User: The target is a WGR domain protein from Planctomycetia.

Target sequence: MENLIRLAFEAHSIELNRHRHYEITVGRDLFDDWTVAIRYGRVGAGGQAQRWAAKQTADVKRLVSERLRRRLTAKKRIGCPYRLVMLDSAPGLDAAAWLPRELMARFF

Starting nanobody, numbered sequentially: QVQLQESGGGLVQPGGSLRLSCSASGSTSSIDTMGWYRQALGKQRELVANIASDGLTFYIDSVKGRFTISRDNAKNMVYLQMNSLKPEDTAVYFCNADVFDEDGDFDDYQYWGQGTQVTVSS

Predicted complex (target, then binder):
Amino acid sequence: MENLIRLAFEAHSIELNRHRHYEITVGRDLFDDWTVAIRYGRVGAGGQAQRWAAKQTADVKRLVSERLRRRLTAKKRIGCPYRLVMLDSAPGLDAAAWLPRELMARFF
Amino acid sequence: QVQLQESGGGLVQPGGSLRLSCSASGSTSSIDTMGWYRQALGKQRELVANIASDGLTFYIDSVKGRFTISRDNAKNMVYLQMNSLKPEDTAVYFCNADVFDEDGDFDDYQYWGQGTQVTVSS
């Protein structure tokens, strides 16, 4: 399994006692399928994890876009916005090509 | 779904003490922060105190030093010990639970109890 893109977000509110993380990892598995792993929860805790595989990049990009759009409504839903705290990608890979421009403008 | 049940409210003289309890049931493994809000007659509901699953607490300034929040994760209970009560603390007190909901619909990340009346009167 190979990790190609990793995005990590955090949302913090001292008053609401909310300290959340949300991490997306896009990669390839041993069968050359595209993979998406999502981990989320309270910063410093175990949290929850979800994983998908797909043959086509379009399916992976659609899933990633959907989950990031949900993070854009966090201030309304949980009282604090997510901010990007890490973006990492394999050499030669353009991580910005994996993100819709409107999401890039909101997070970056 | 999470259901919350408060208890422990009542009438007390200024300077007195009360202990509120809140029991959570249902899908409790997704709960992060539990806490208490209060609503005085004619006012908006306001935060009082909360406590997260890791034990980190928050208190509003007007209750610091007088109120203590605690949590028993194994029993899904949260408690508010209220000491040195003042007439200004009179309100309906609501238990609140905040959950992680990556699979749910928008806008349903908090659950509320029915409230318990606290009256501080000489």

Advisor: All structures and binding outcomes here are computed predictions, not laboratory measurements.

User: How do the binder substitutions Asp32 to Asn and Tyr109 to Phe alter the interaction?

Advisor: The predicted interaction is greatly diminished, with no reliable pose. In the starting design, Asp32 in CDR1 forms a salt bridge with target Arg42, and Tyr109 in CDR3 hydrogen-bonds to target Arg70 and Arg77. Losing either the charge or the hydroxyl could be responsible.

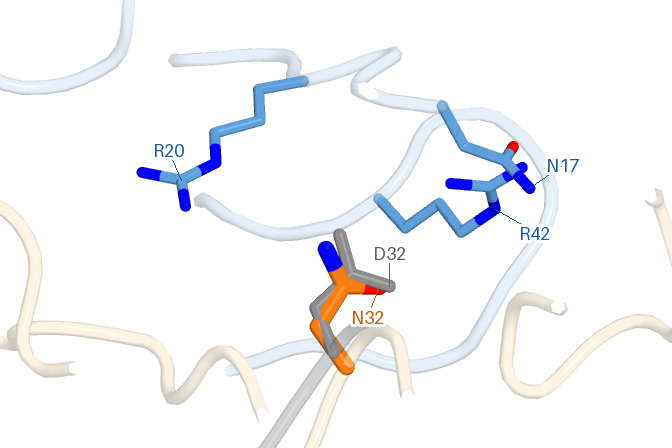
Asp32 to Asn near target Asn17, Arg20 and Arg42, with the old side chain gray, the new one orange and target residues blue. Dashes in these pictures mark polar contacts in a single prediction; the description keeps to bonds found in a majority of the models.

User: With Asp32 to Glu, Ile51 to Pro and Phe106 to Tyr, does binding go down?

Advisor: Yes, predicted binding falls sharply, and the placement is uncertain. Binder Ile51 and Phe106 only graze the target beforehand. Glutamate keeps the charge but may overreach target Arg42, while proline could distort CDR2.

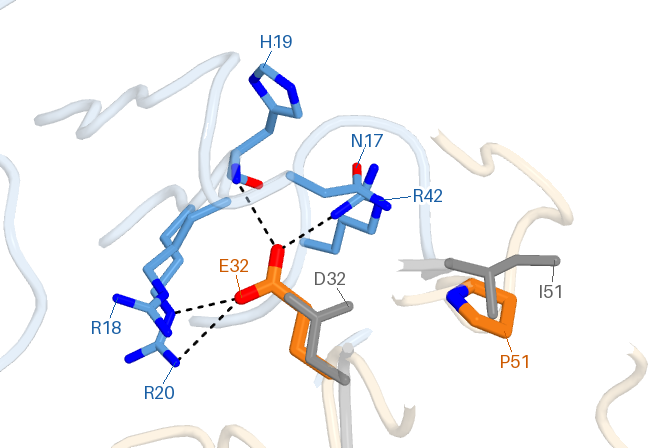
Asp32 to Glu and Ile51 to Pro near target Asn17, Arg20 and Arg42.

User: Would Phe58 to Arg, Val99 to Thr and Asp103 to Ser destabilise the complex?

Advisor: No, predicted stability stays about level. Binder Arg58 still lies against target Ile14 and Glu15, adding a hydrogen bond to the Ile14 backbone. Binder Thr99 keeps the backbone bond to target Arg20, while Ser103 lets go of target Gln50. The starting design remains the incumbent.

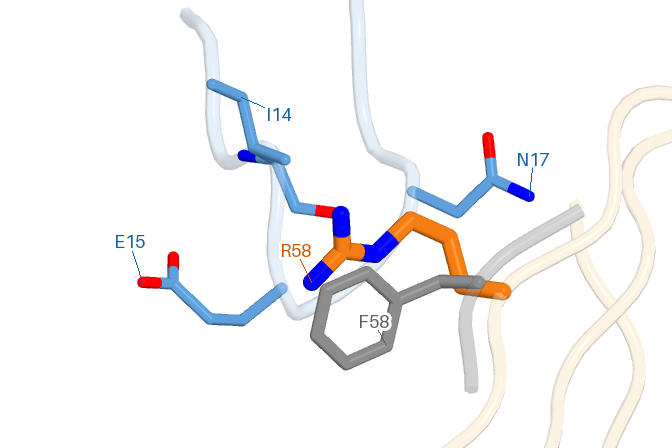
Phe58 to Arg beside target Ile14, Glu15 and Asn17.

User: Could Asp54 to Asn and Tyr109 to Ile weaken the interaction?

Advisor: Yes, the prediction is far weaker and yields no dependable pose. The candidate removes the CDR2 charge paired with target Arg42 and the hydroxyl bonded to target Arg70 and Arg77. Either loss may matter.

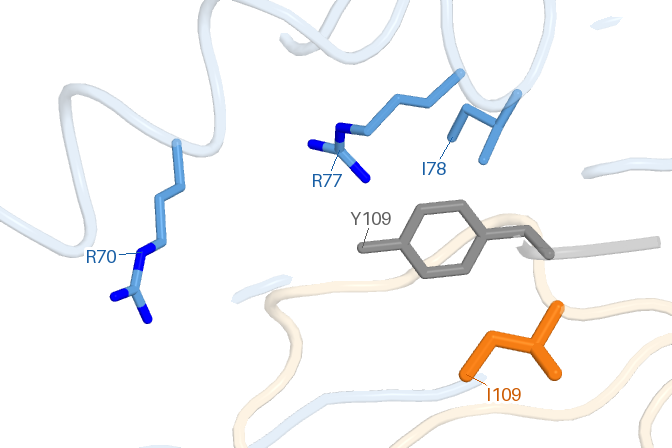
Tyr109 to Ile near target Arg70, Arg77 and Ile78.

User: Does the candidate with Thr33 to Val and Phe106 to Asp outperform the incumbent?

Advisor: Yes, it is predicted to bind better and becomes the incumbent. Binder Val33 rests on target Asn17 without threonine's hydrogen bond. Asp106 makes no lasting contact, but its CDR3 neighbours Asp107 and Asp108 gain salt bridges to target Arg70 and Arg20. A more acidic loop may suit this arginine-rich surface, though neither substitution is isolated.

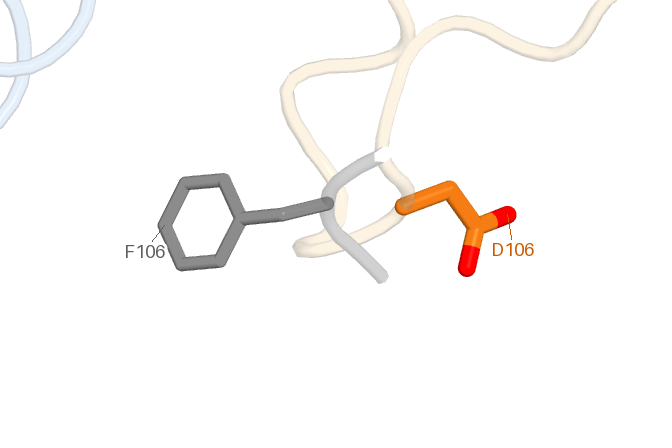
Phe106 to Asp, with the old binder overlaid on the new pose and no target residue close enough to draw.

User: What do Asp32 to Pro, Leu56 to Thr and Gly104 to Pro do to the interaction?

Advisor: They diminish it in the prediction. Binder Pro104 gains packing against target Tyr22 and Tyr40, but Pro32 gives up the bridge to target Arg42, and Thr56 loses leucine's packing on target Asn17. Those losses apparently outweigh the gain.

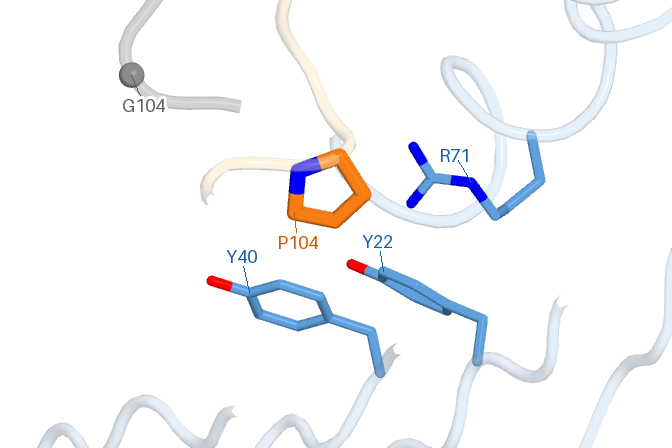
Gly104 to Pro near target Tyr22, Tyr40 and Arg71, with the old binder overlaid on the new pose.

User: Does binding drop after Asp32 to Asn, Leu56 to Gly and Asp107 to His?

Advisor: Yes, predicted binding drops. Binder Asn32 offers target Arg42 only a hydrogen bond, Gly56 keeps just its backbone bond to target Asn17, and His107 trades the bridge to target Arg70 for packing on target Arg77. Reduced charge pairing is a plausible cause.

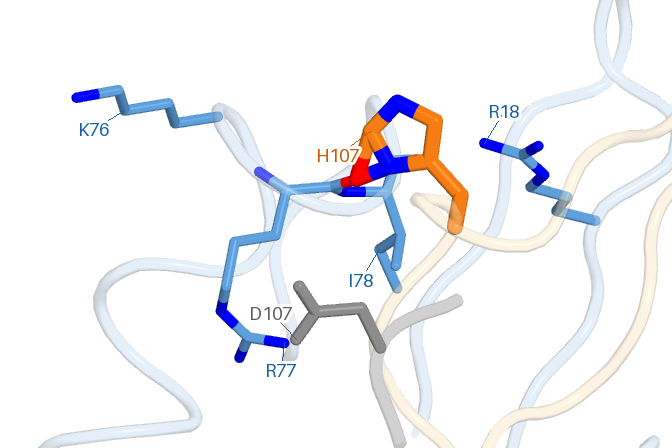
Asp107 to His near target Arg18, Arg77 and Ile78, with the old binder overlaid on the new pose.

User: Would you expect Ser53 to Trp, Asp54 to Glu and Asp101 to Asn to destabilise the complex?

Advisor: Yes, severely, and no trustworthy pose is predicted. Binder Ser53 and Asp101 are marginal contacts in the incumbent, whereas Asp54 pairs with target Arg42. A longer acid or a bulky neighbour might upset that pairing.

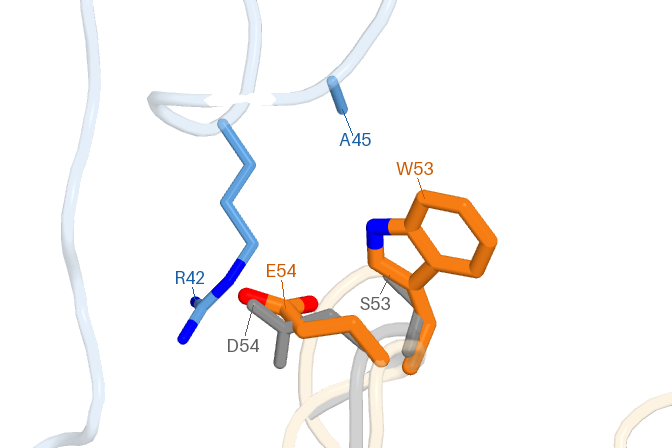
Asp54 to Glu and Ser53 to Trp near target Arg42 and Ala45, with the candidate overlaid on the earlier pose.

User: Could Asp54 to Glu with Phe58 to Trp weaken binding?

Advisor: Yes, it is expected to weaken greatly, again without a credible pose. Tryptophan enlarges the ring that lies on target Ile14 and Glu15. Binder Glu54 recurs from the previous candidate, hinting that charge alone does not satisfy target Arg42.

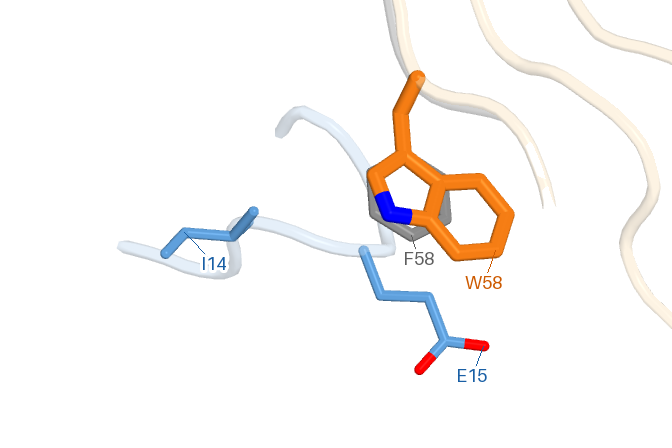
Phe58 to Trp near target Ile14 and Glu15, with the candidate overlaid on the earlier pose.

User: Do Leu56 to Ile and Gln110 to Met beat the incumbent?

Advisor: No, predicted performance is on par, so neither is kept. Binder Ile56 retains the backbone bond to target Asn17 without leucine's packing, and Met110, like glutamine, only brushes target Arg18. Binder Asp107 and Asp108 lose their salt bridges, so the contacts do not readily explain the tie.

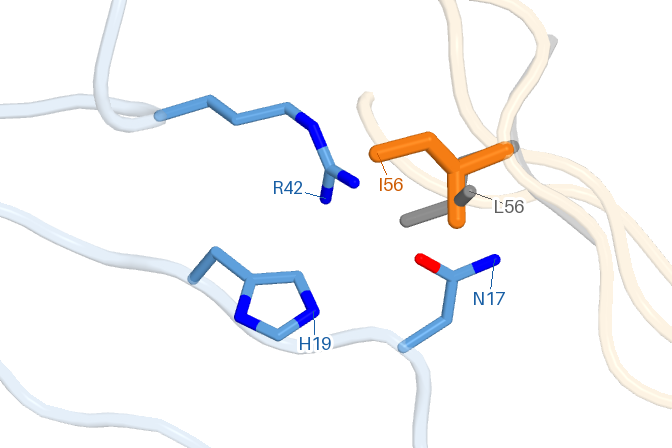
Leu56 to Ile near target Asn17, His19 and Arg42.

User: How do Asp32 to Ser, Leu56 to Ala and Phe100 to Tyr change the interaction?

Advisor: The modelled interaction is diminished. Binder Tyr100 adds packing on target Arg20 and a hydrogen bond to the target's Arg42 backbone. However, Ser32 cannot form the salt bridge and Ala56 loses packing on target Asn17, which may cost more.

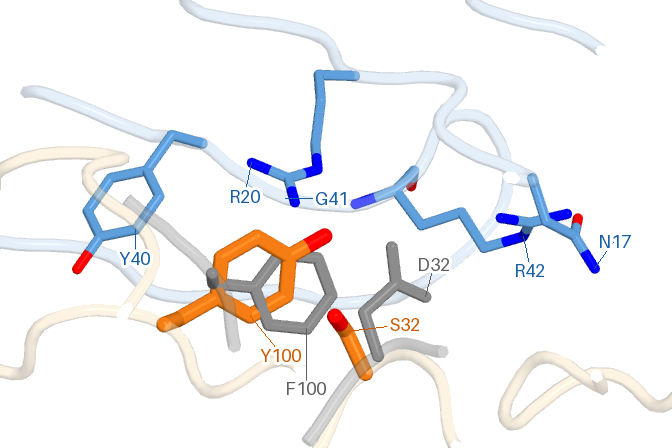
Phe100 to Tyr and Asp32 to Ser near target Arg20, Gly41 and Arg42.

User: Does binding go down with Phe100 to Ile and Glu102 to Pro?

Advisor: No, predicted binding goes up, making this the incumbent. Where phenylalanine touches target Gly41, binder Ile100 also reaches target Arg20, Tyr40 and Arg42. Pro102 replaces a glutamate lacking stable contacts, nestles against target Tyr22 and Tyr40, and bonds through its backbone to target Arg70 and Arg71. Together, the branched side chain and rigid ring may seat CDR3 more snugly.

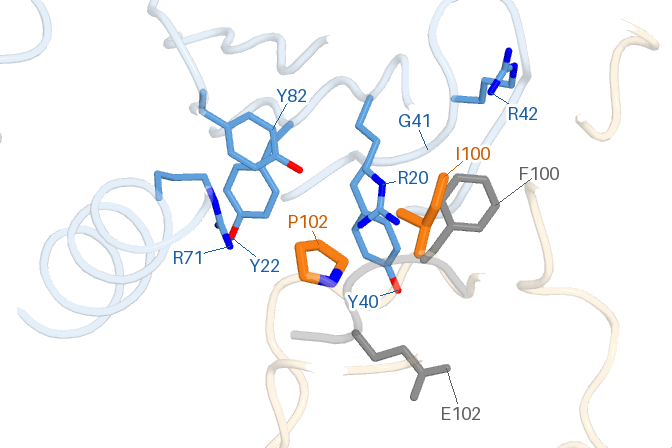
Phe100 to Ile and Glu102 to Pro near target Arg20, Tyr22, Tyr40 and Arg42.

User: Would Phe58 to Tyr, Asp107 to Glu and Asp108 to Glu destabilise the complex?

Advisor: No, the complex is predicted to be more stable, and this becomes the incumbent. Binder Tyr58 preserves the packing on target Ile14 and Glu15. Glu107 bridges to target Arg70 instead of Arg77, and Glu108 reaches target Arg18, where aspartate has no steady partner. The longer acids may help, though the credit cannot be separated.

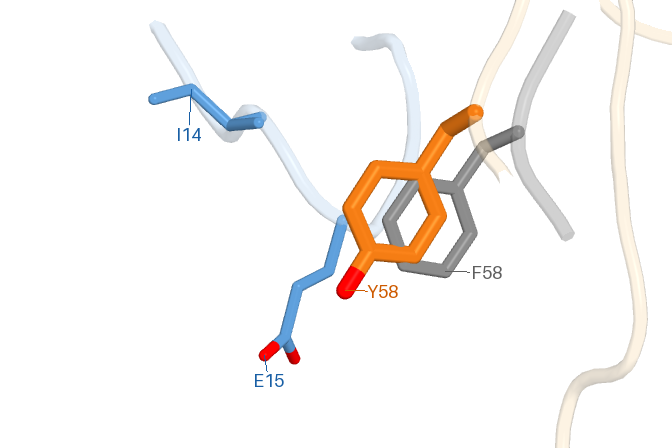
Phe58 to Tyr beside target Ile14 and Glu15.

User: Could Asn50 to Arg and Glu107 to Met weaken the interaction?

Advisor: Yes, substantially, according to the prediction. Binder Arg50 abandons asparagine's hydrogen bonds to target Glu15 and Asn17, contacting target Leu16 instead and bringing a positive charge near target Arg18, probably a repulsive one. Uncharged Met107 loses the bridge to target Arg70.

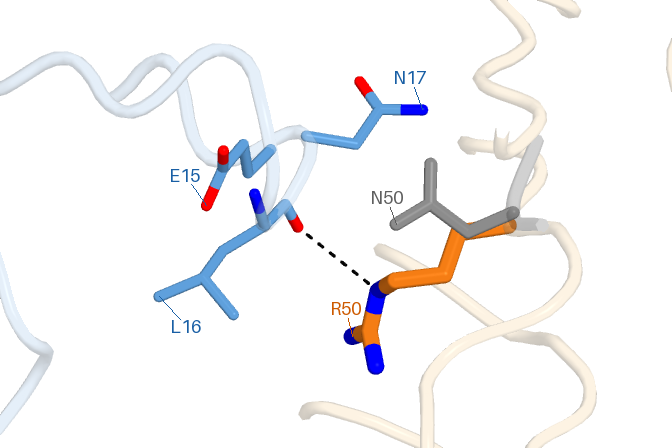
Asn50 to Arg near target Glu15, Leu16 and Asn17.

User: Does the candidate with Asp32 to Gln and Ile100 to Glu outperform the incumbent?

Advisor: No, it is predicted to bind far worse, in a shifted pose. Binder Gln32 scarcely reaches target Arg42, and Glu100 contacts target Tyr40 rather than Arg20, Gly41 and Arg42. Despite the nearby arginines, this spot may prefer nonpolar packing to another acid.

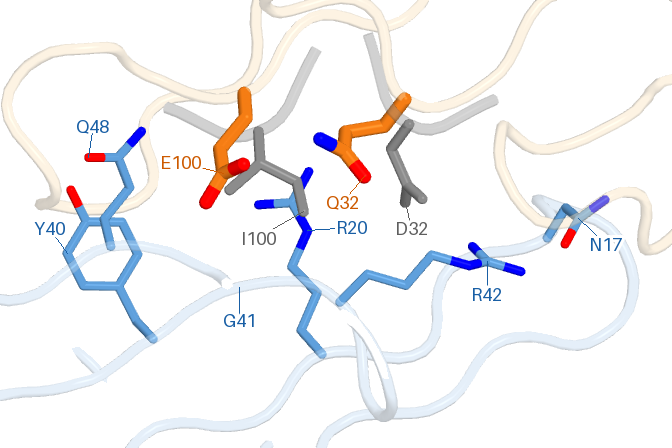
Ile100 to Glu and Asp32 to Gln near target Arg20, Tyr40 and Arg42.

User: What effect do Ser30 to Arg, Asp54 to Asn and Asp103 to Gly have?

Advisor: The computed interaction is greatly diminished. Binder Asn54 still touches target Arg42 but without a salt bridge, Gly103 loses the backbone bond to target Gln50, and Arg30 merely skims target Gln48. Each substitution makes the binder less negative, probably a poor match for this surface.

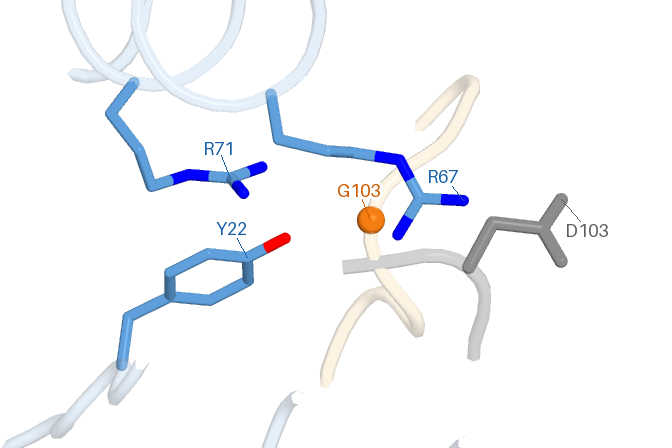
Asp103 to Gly near target Tyr22, Arg67 and Arg71, with the old binder overlaid on the new pose.

User: Does binding fall after Asp54 to Ala and Glu108 to Asp?

Advisor: Yes, predicted binding falls steeply and the pose moves. Binder Ala54 loses target Arg42, and the shorter Asp108 loses target Arg18. Earlier incumbents tolerate Asp108, so suspicion falls mainly on Ala54.

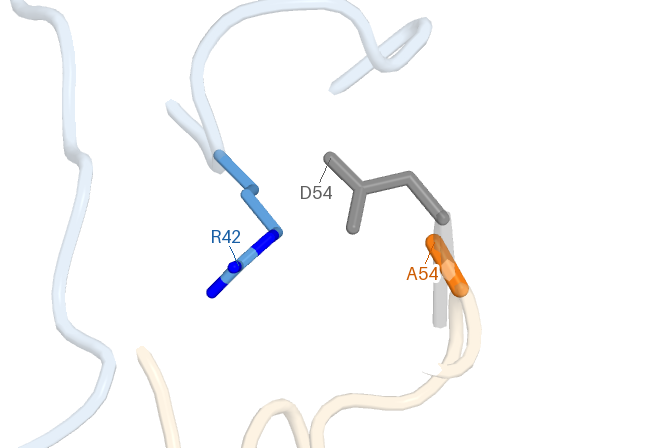
Asp54 to Ala near target Arg42.

User: Would Val33 to Thr, Asp98 to Trp and Pro102 to Asn destabilise the complex?

Advisor: Yes, the predicted destabilisation is large. Binder Thr33 regains its hydrogen bond to target Asn17, but Trp98 swaps salt bridges to target Arg18 and Arg20 for packing on Arg18. Asn102 loses the backbone bond to target Tyr40. Losing both charge and rigidity may loosen CDR3.

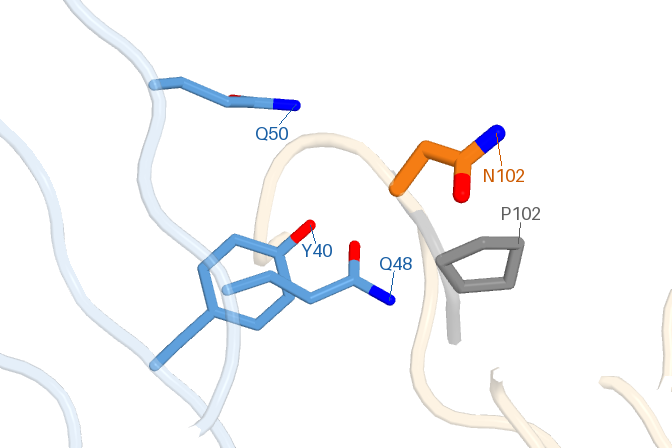
Pro102 to Asn near target Tyr40, Gln48 and Gln50.

User: Could Tyr58 to Trp, Asp101 to Tyr and Asp106 to Pro weaken binding?

Advisor: Unlikely; predicted binding stays similar, and the incumbent stands. Binder Trp58 keeps the packing on target Ile14 and Glu15, further implicating Glu54 in their earlier pairing. Tyr101 stays peripheral. Pro106 rests on target Arg77, giving up aspartate's bonds to target Arg71 and Tyr82. Renewed packing by binder Ile100 and Pro102 on target Tyr40 may compensate.

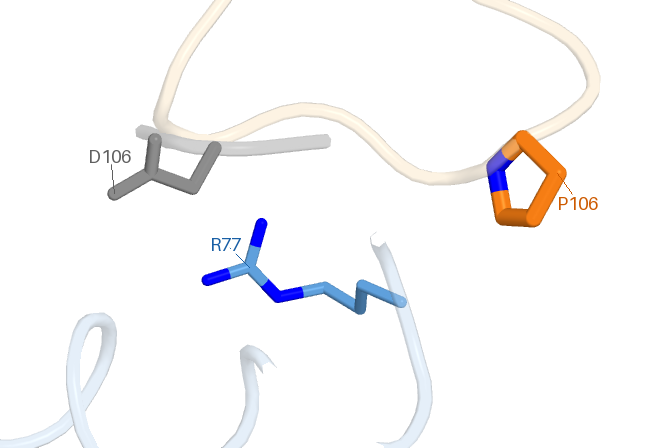
Asp106 to Pro near target Arg77, with the old binder overlaid on the new pose.

User: Which design is best overall?

Advisor: The incumbent, carrying Val33, Tyr58, Ile100, Pro102, Asp106, Glu107 and Glu108, has a confidently modelled interface and far better predicted binding than the start.

Its sequence: QVQLQESGGGLVQPGGSLRLSCSASGSTSSIDVMGWYRQALGKQRELVANIASDGLTYYIDSVKGRFTISRDNAKNMVYLQMNSLKPEDTAVYFCNADVIDPDGDDEEYQYWGQGTQVTVSS

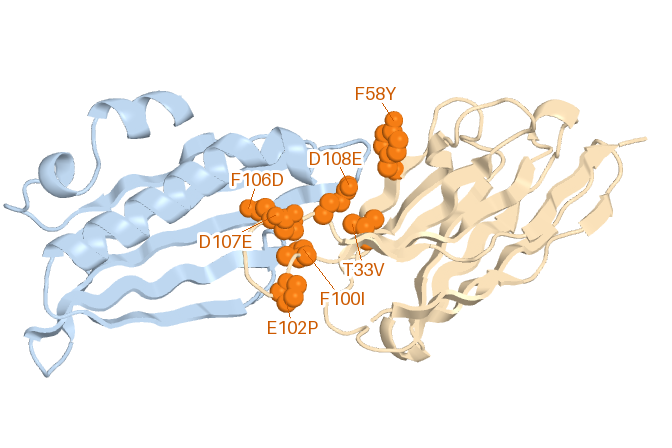
The whole final complex, with the target pale blue, the binder pale orange and side chains that differ from the start as orange spheres.

User: What does this target want from a binder?

Advisor: The predictions favor well-placed acids facing its arginines. Binder Asp32 and Asp54 hold target Arg42, and every candidate replacing either fares worse, even with glutamate, though always alongside other substitutions. In CDR3, Asp98 pairs with target Arg18 and Arg20, Glu107 with Arg70 and Glu108 with Arg18, while Asp106 appears replaceable.

They also favor nonpolar Ile100 against target Arg20, Gly41 and Arg42, and rigid Pro102 beside target Tyr40. Around target Asn17, they favor binder Asn50 for hydrogen bonding, with Val33 and Leu56 for packing. Binder position 58 accepts various large side chains over target Ile14 and Glu15. Avoid altering the aspartates at target Arg42, putting charge at binder position 100, or placing a positive side chain near target Arg18.